User: The target is UPF0111 protein MTH_1689 from Methanothermobacter thermautotrophicus.

Target sequence: MKFFLKESKVEKHGRQHLEKVMECYLKFEELMEAFYRGDCRLVSELTKEIAIKEHEADEIRRKMELEFYEGAFLPFDREDRIMLVESIDKVADVIESAAFTVSLGKVAFPAEFRDDFRAMMKVTGKTIRALHECVESLETDLGEAMRKVHEIERFEDEADIIERKIITGLYSAYRQDRIGVVKFLDMKEITRKVANISDRAEDASDRALIIIAKRRG

Starting minibinder: GIWPVLEIVFKLINALSDVNLAIPEEKDLAKLEVLKGAAKAIKKALMDTANDNAGLFTPKDYKDLKAHITAGFQGAMDNYKAQVAKVKAENS

This is the structural model for those sequences.
Amino acid sequence: MKFFLKESKVEKHGRQHLEKVMECYLKFEELMEAFYRGDCRLVSELTKEIAIKEHEADEIRRKMELEFYEGAFLPFDREDRIMLVESIDKVADVIESAAFTVSLGKVAFPAEFRDDFRAMMKVTGKTIRALHECVESLETDLGEAMRKVHEIERFEDEADIIERKIITGLYSAYRQDRIGVVKFLDMKEITRKVANISDRAEDASDRALIIIAKRRG
Amino acid sequence: GIWPVLEIVFKLINALSDVNLAIPEEKDLAKLEVLKGAAKAIKKALMDTANDNAGLFTPKDYKDLKAHITAGFQGAMDNYKAQVAKVKAENS
């Protein structure tokens, strides 16, 4: 029974890594709310906090990769586990990239896009939570892990639809002189960076899917 | 038309942002010089693109775009200088 066995070092670090990635996302959610209201100092402060959390996640990843090489894993199983951890870690990377992009911009958030951005952030959060649950289920319940892979795919599809709506709206707003060229360019980049978060989470779910397939077959 | 020009500018601005994000993570002084050179090359391409196509923008957009390019490049150079100092201090 699992509660009578000592948790492996890599298992513990895997949970800590996922928690750190979730912390990055939760801070980014707060950052985006600050951005919507023009609180530039809080955006800058939260960007620094996200960078620290991303660095901590990267350190845990490096620890885990060393543990995979030092452990008695078969070479092909080791590669799959490393690829999964690297793909999960990329989620934190792109969250930091998105935060940095927002912090570099000096343009006021165009209010007409706020509801769509909040919708995109909500779906992105669902994607990250589903990824967390997927990875946690890999060792205990492959059926649940597979259901979470499908959830991640569905949420990423929703995020893509919202991204396309925002991008189309930005082109229309610029064409109609409602926003200037700098705001158009900055908001397009921010939109792409936010959408990239769920893209990277889906990439991680694809690595998880390969592991699920190998363990079932 | 303006849309192909905006696409070029968008891609170059993204490239500059990527270089800027990479600078604080780089610990090799030689690679930091490569990143500095990349930022300079991207800034030149951005300015050339804006200047060569000035007539496609309103006067306000043209001015704002060039100021934006300059600020982004200056931010990258500030980060470069800070990171070189940090790496040198860590190596001493």
């Amino acid at each position: 029974m699992k509660f009578f066995l000592k948790e492996s070092k890599v298992e513990k670090h895997g949970r800590q890594h996922l928690e750190k990635v979730m912390e990055c996302y939760l801070k980014f959610e707060e950052l985006m709310e600050a951005f919507y209201r023009g609180d530039c100092r809080l955006v800058s402060e939260l960007t620094k906090e996200i960078a620290i959390k991303e660095h901590e996640a990267d350190e845990i990843r490096r620890k885990m990769e060393l543990e995979f090489y030092e452990g008695a894993f078969l070479p092909f199983d080791r590669e799959d586990r490393i690829m999964l951890v690297e793909s999960i870690d990329k989620v934190a990377d792109v969250i930091e990239s998105a935060a940095f992009t927002v912090s570099l911009g000096k343009v006021a958030f165009p209010a007409e896009f706020r509801d769509d951005f909040r919708a995109m952030m909500k779906v992105t959060g669902k994607t990250i939570r589903a990824l967390h649950e997927c990875v946690e289920s890999l060792e205990t319940d492959l059926g649940e892990a597979m259901r979470k892979v499908h959830e991640i795919e569905r949420f990423e599809d929703e995020a893509d639809i919202i991204e396309r709506k925002i991008i189309t709206g930005l082109y229309s707003a610029y064409r109609q002189d409602r926003i200037g060229v700098v705001k158009f360019l900055d908001m397009k980049e921010i939109t792409r960076k936010v959408a990239n978060i769920s893209d990277r989470a889906e990439d991680a779910s694809d690595r998880a899917l390969i592991i699920i397939a190998k363990r079932r077959g | 038309g303006i849309w192909p020009v905006l696409e070029i500018v968008f891609k170059l601005i993204n490239a500059l942002s990527d270089v800027n994000l990479a600078i604080p993570e780089e610990k090799d002084l030689a690679k930091l010089e490569v990143l500095k050179g990349a930022a300079k090359a991207i800034k030149k391409a951005l300015m050339d693109t804006a200047n060569d196509n000035a007539g496609l923008f309103t006067p306000k957009d043209y001015k704002d775009l060039k100021a934006h390019i300059t600020a982004g490049f200056q931010g990258a150079m500030d980060n470069y200088k800070a990171q070189v100092a940090k790496v040198k201090a860590e190596n001493s």

Model: All structures and effects on binding described here come from calculation, not from experiment.

User: The first step is Trp3Met/His68Tyr. Binder Trp3 lies against target Tyr171 and Tyr174, while His68 touches target Val182 and hydrogen-bonds to Asp186. What happens?

Model: Predicted affinity falls, so the starting design remains the baseline. Met3 and Tyr68 keep the same target partners, so the contacts offer little explanation, and neither mutation can be blamed alone.

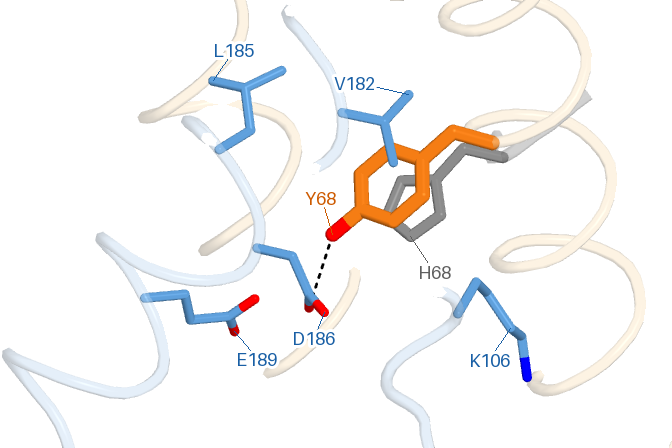
His68Tyr near target Val182 and Asp186, with the old side chain gray, the new one orange and target residues blue. These views use one predicted model apiece and draw its polar contacts as dashes; the description keeps to bonds found in a majority of the models.

User: What about Asp64Phe, in the binder's third helix? The aspartate only grazes target Val182.

Model: Predicted binding is far weaker, and the mutation is dropped. The ring hardly reaches Val182 either, while binder Ile2 loses target Tyr174 and binder Phe10 loses target Leu185. A bulky hydrophobic group with nowhere to bury itself may disturb the fit.

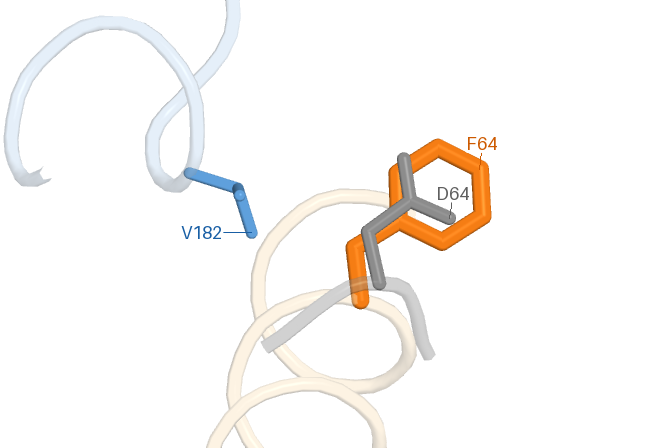
Asp64Phe beside target Val182.

User: And Ser17Thr/Leu21Phe, in the first helix? Ser17 hydrogen-bonds to target Glu189, and Leu21 rests on target Ser97 and Phe100.

Model: The calculation strongly disfavors the pair, so the baseline stays. This variant cannot be placed reliably on the target, leaving its contacts unknown. Threonine's branch or phenylalanine's bulk could be responsible.

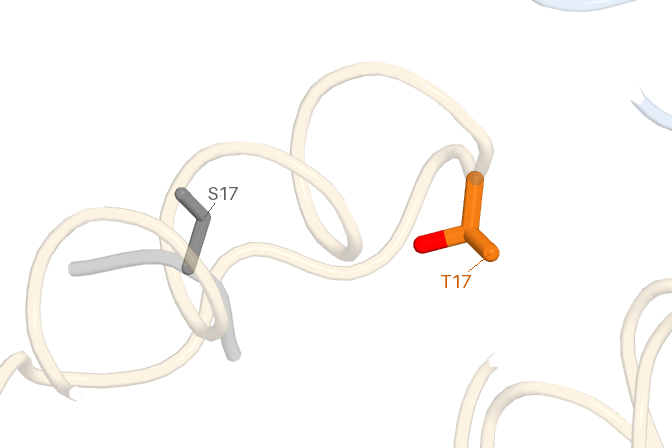
Ser17Thr, with the old binder overlaid on the new pose.

User: Binder Asn79 just brushes target Phe100. What does Asn79Ser do?

Model: Predicted affinity is about the same, and Asn79 stays. The shorter serine has no lasting contact with the target, which suggests the original touch contributes little.

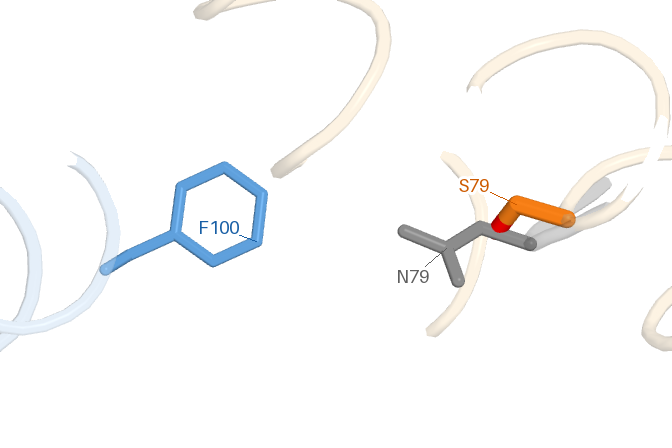
Asn79Ser near target Phe100.

User: How does Asn20Tyr/Leu21Gln fare? Both old residues touch target Phe100, and Leu21 also meets target Ser97.

Model: It is neither a better nor a poorer predicted binder, and is not kept. Tyr20 lies against target Leu104 instead, while Gln21 stays on Phe100 and hydrogen-bonds to Ser97. This patch seems to accept a polar amide in place of leucine, at least alongside Tyr20.

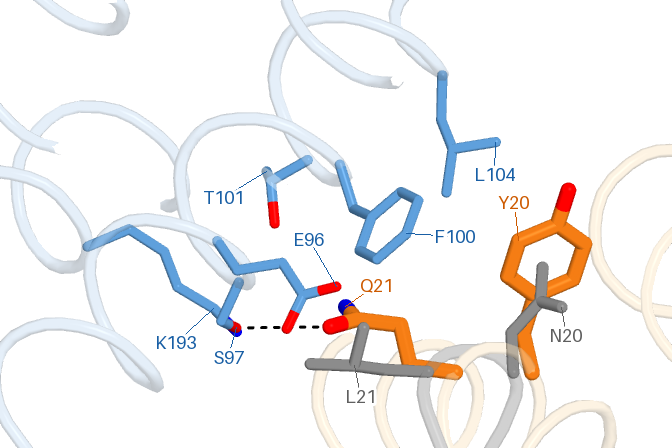
Asn20Tyr/Leu21Gln facing target Ser97, Phe100 and Leu104.

User: What of Ile2Val/Phe10Tyr? Ile2 touches target Tyr174, and Phe10 sits among target Leu185, Lys188, Glu189 and Arg192.

Model: Predicted binding hardly changes, so the baseline holds. The smaller Val2 has no stable partner, and Tyr10 keeps the ring's neighbors except Arg192. The lost contacts appear dispensable in this combination.

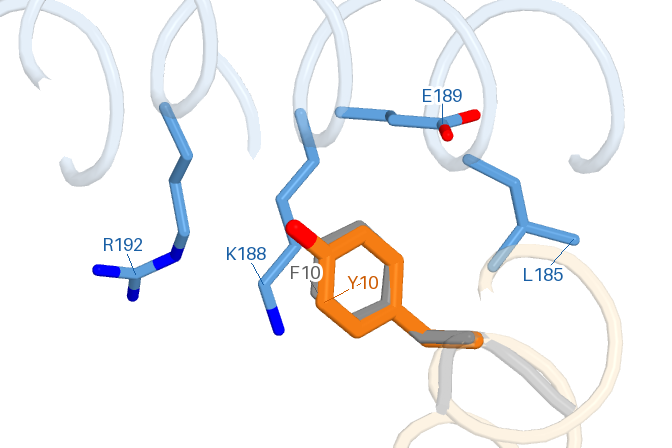
Phe10Tyr among target Leu185, Lys188, Glu189 and Arg192.

User: In Asn14Lys/Ser17Val, both old residues meet target Glu189, the serine through a hydrogen bond. What is the result?

Model: The pair is expected to reduce affinity and is set aside. Lys14 touches Glu189 without forming a salt bridge, and Val17 trades the hydrogen bond for contact with target Leu104. Losing that bond may matter, as may valine's branching next to the backbone, which suits helices poorly and is shared by threonine. Neither mutation is isolated here.

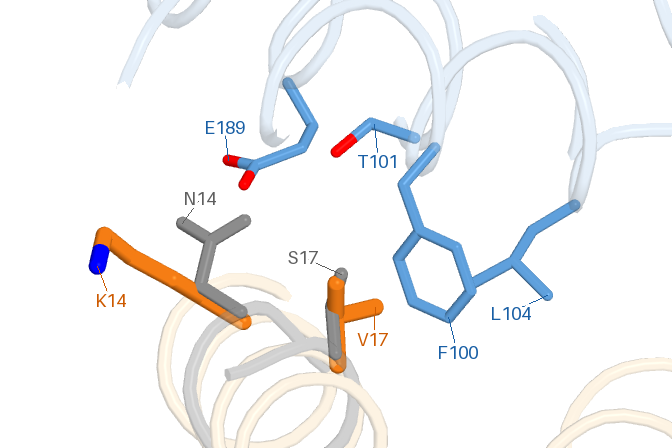
Asn14Lys/Ser17Val near target Leu104 and Glu189.

User: What if Trp3Asp alone replaces the ring lying against target Tyr171 and Tyr174?

Model: That gives a poorer predicted binder, so Trp3 stays. Asp3 keeps Tyr171 and forms a salt bridge with target Arg175, but loses Tyr174, and several contacts farther along the helix disappear. The charge pair probably cannot make up for the surface that such a short side chain leaves uncovered.

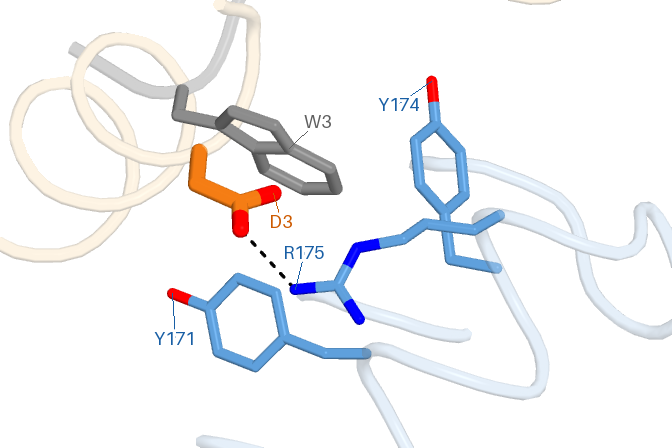
Trp3Asp with target Tyr171, Tyr174 and Arg175.

User: The next step is Ile13Phe/Glu25Lys. Ile13 scarcely reaches target Leu185 and Glu189, and Glu25 sits near target Glu96. How does it compare?

Model: Predicted affinity rises, and this becomes the baseline. Phe13 settles against Leu185, and Lys25 forms a salt bridge with Glu96. Turning repulsion between acids into attraction is a likely benefit, as is fuller hydrophobic packing, though their shares cannot be separated.

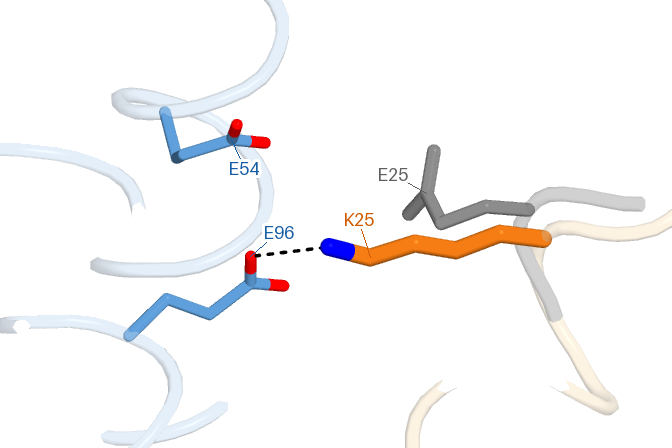
Glu25Lys near target Glu54 and Glu96.

User: Gly72, in the binder's third helix, has no consistent contact with the target. What does Gly72Arg do?

Model: Predicted binding is stronger, and Arg72 joins the baseline. It reaches target Leu104 and forms salt bridges with target Asp186 and Glu189. The gain plausibly comes from a long, positive side chain spanning the gap to an acidic patch. Arginine also suits a helix better than flexible glycine does.

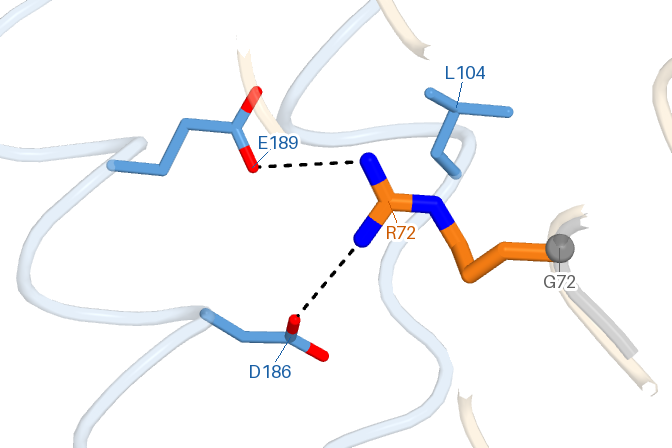
Gly72Arg with target Leu104, Asp186 and Glu189.

User: And Glu7Trp/Leu21Thr? Glu7 makes a salt bridge with target Lys188, and Leu21 now touches target Glu96, Ser97 and Phe100.

Model: This pair is disfavored by the calculation and is not carried forward. Trp7 only skims Lys188, Thr21 loses Glu96, and binder Arg72 comes away from target Leu104. The missing salt bridge is a plausible cost, but a small, branched residue at 21 could also contribute.

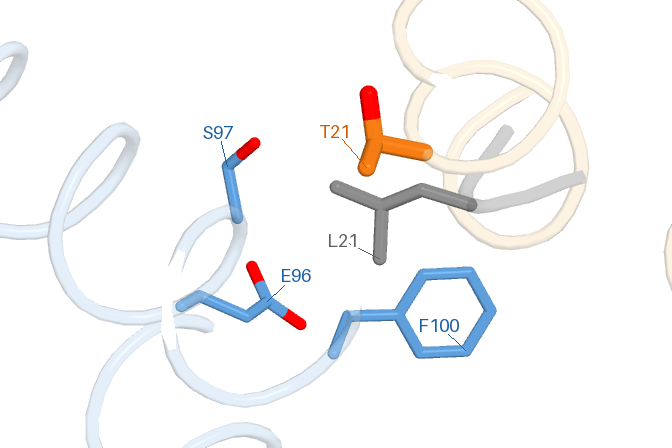
Leu21Thr beside target Glu96, Ser97 and Phe100.

User: Binder Asn14 rests against target Glu189. Does Asn14Ser matter?

Model: Predicted affinity stays level, and the baseline is unchanged. Serine makes only glancing contact with target Glu189 and Lys193, so asparagine's packing there seems to add little.

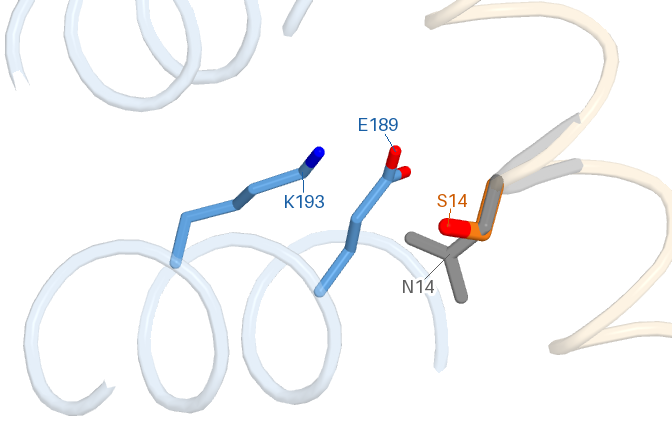
Asn14Ser near target Glu189 and Lys193.

User: What about Trp3Tyr/Val9Leu? In this baseline, Trp3 touches target Tyr171, Tyr174 and Arg175, and Val9 touches target Leu185.

Model: The pair is expected to enhance affinity slightly, and both mutations are kept. Tyr3 gives up Tyr174 but stays on Tyr171 and hydrogen-bonds to Arg175, while Leu9 still meets Leu185. Binder Asn14 also gains a hydrogen bond to target Lys193. A ring with a polar tip may suit position 3, or leucine may help through its reach and its preference for helices.

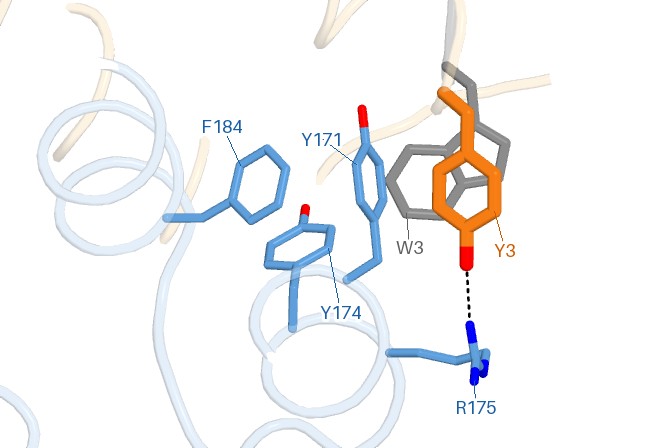
Trp3Tyr among target Tyr171, Tyr174 and Arg175.

User: With binder Asn14 now bonded to target Lys193, what does Asn14Thr do?

Model: Predicted binding is much the same, so Asn14 remains. Thr14 is only loosely in touch with target Glu189 and Lys193, and binder Tyr3 loses its bond to target Arg175. Neither hydrogen bond looks decisive, although a new salt bridge from binder Lys25 to target Asp93 may compensate.

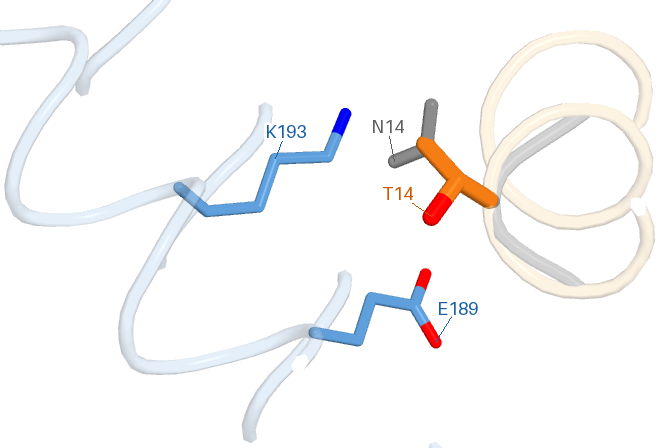
Asn14Thr near target Glu189 and Lys193.

User: How about Asp61His? This third-helix aspartate hydrogen-bonds to target Tyr174 and to the backbone of target Val181, which it also lies against.

Model: The calculation shows no real preference, and Asp61 stays. Histidine keeps the bond to Tyr174 and nestles against that residue and target Gly180 and Val181. Its ring's extra packing may offset the lost backbone bond.

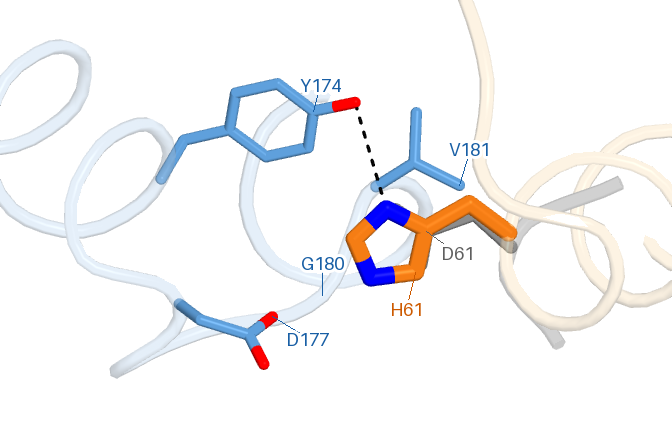
Asp61His with target Tyr174, Gly180 and Val181.

User: In Tyr3Glu/Ser17Arg, the old tyrosine touches target Tyr171 and hydrogen-bonds to Arg175, and the serine bonds to target Glu189. What follows?

Model: Predicted affinity barely moves, and the pair is not adopted. Glu3 keeps Tyr171 and forms a salt bridge with Arg175. Arg17 pairs with Glu189 and stretches across target Phe100, Thr101 and Leu104, but also approaches the positive target Lys193, which loses its links to binder Asn14 and Asp18. Gains and losses may cancel.

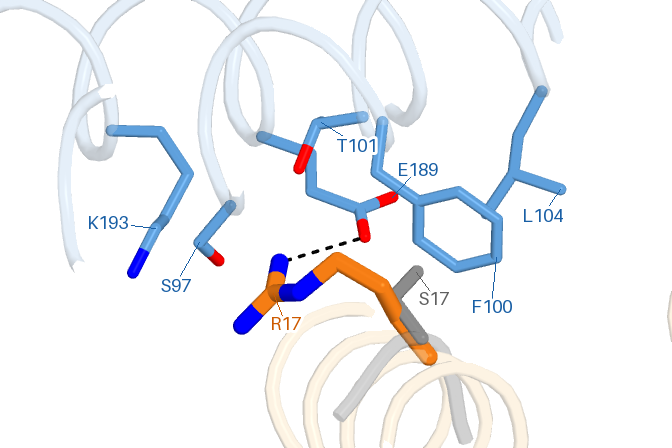
Ser17Arg among target Phe100, Thr101, Leu104, Glu189 and Lys193.

User: And Phe10Arg/Leu65Ile? Phe10 lies along target Lys188, Glu189 and Arg192, while Leu65 is at the edge of contact with target Val181, Val182 and Leu185.

Model: It is a comparable predicted binder, so the baseline stands. Ile65 meets Val181. Arg10 forms a salt bridge with Glu189 but sits near the like charges of Lys188 and Arg192, and binder Ser17 loses its bond to Glu189. On this patch of mixed charge, attraction probably comes with offsetting repulsion.

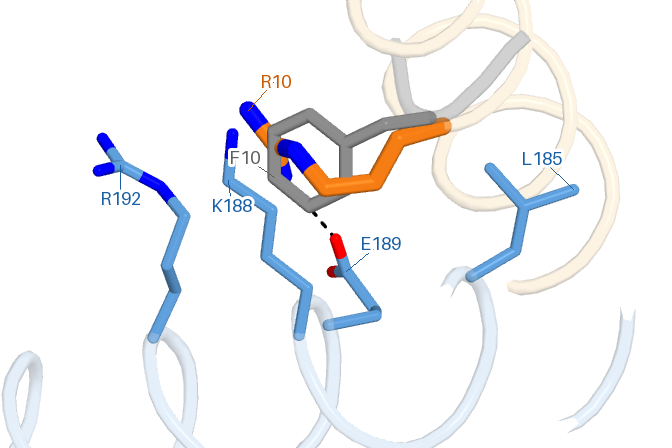
Phe10Arg beside target Lys188, Glu189 and Arg192.

User: Asn14Glu puts an acid where the binder hydrogen-bonds to target Lys193. What is the effect?

Model: Affinity is expected to stay about level, and the mutation is left out. Glu14 only brushes target Glu189, Arg192 and Lys193, with no salt bridge. As with serine and threonine, the position appears tolerant.

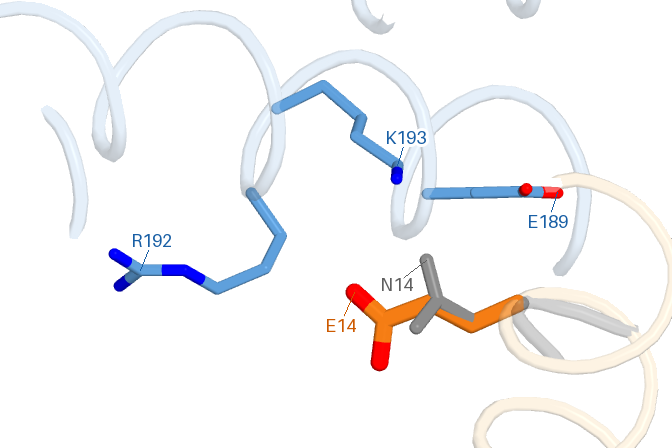
Asn14Glu near target Glu189, Arg192 and Lys193.

User: What does Phe13Leu/Leu21Phe do? Phe13 rests on target Leu185, and Leu21 on target Glu96, Ser97 and Phe100.

Model: Predicted binding is essentially unchanged, and the baseline is retained. Both new residues keep those partners, so either hydrophobic shape seems to fit. That points toward threonine as the trouble in Ser17Thr/Leu21Phe, though the surrounding sequence differs.

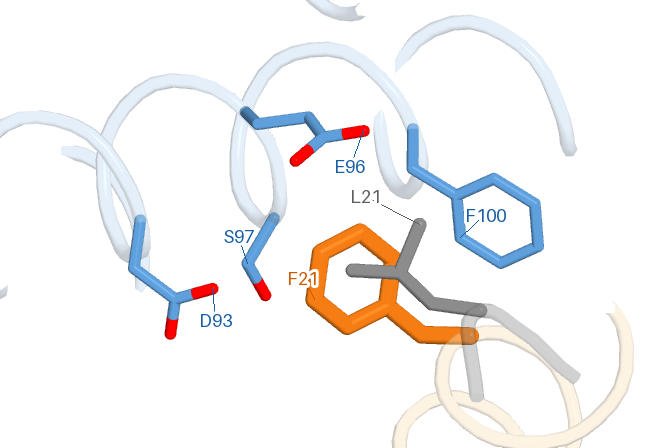
Leu21Phe against target Glu96, Ser97 and Phe100.

User: Which design is best overall?

Model: The one carrying Trp3Tyr/Val9Leu/Ile13Phe/Glu25Lys/Gly72Arg. It is a far better predicted binder than the start, and its interface is modelled with confidence.

Final sequence: GIYPVLEILFKLFNALSDVNLAIPKEKDLAKLEVLKGAAKAIKKALMDTANDNAGLFTPKDYKDLKAHITARFQGAMDNYKAQVAKVKAENS

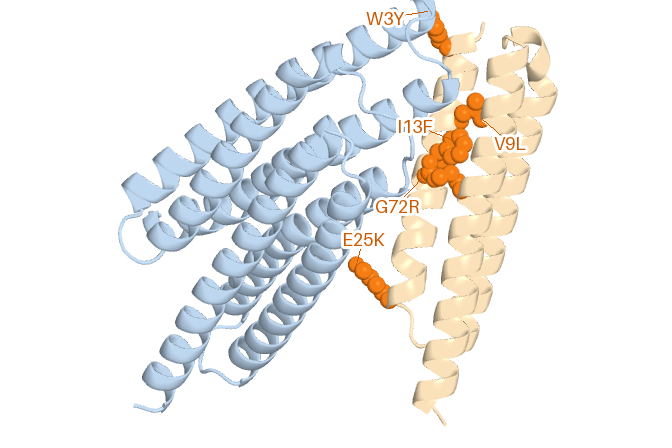
The whole final complex, with the target pale blue, the binder pale orange and side chains that differ from the start as orange spheres.

User: What does this target want from a binder?

Model: The predictions favor long, positive side chains facing its acidic patches. Binder Arg72, reaching target Asp186 and Glu189, is the clearest case because it helps on its own. Binder Lys25, which pairs with target Glu54 and Glu96 in the final design, is favored together with Phe13.

They also favor hydrophobic residues along the first helix: binder Leu6 on target Tyr174 and Phe184, positions 9 and 13 on target Leu185, and leucine or phenylalanine at 21 on target Phe100. An aromatic ring at binder position 3 suits target Tyr171. Polar links complete the interface, from binder Glu7, Ser17, Asp18, Asp61 and His68 to target Lys188, Glu189, Lys193, Tyr174 and Asp186, respectively. Binder positions 14 and 79 allow some freedom.

The calculation disfavors aspartate at binder position 3 and, strongly, phenylalanine at 64. With less certainty, since these mutations come in pairs, it also argues against threonine or valine at 17 and against giving up the salt bridge made by binder Glu7.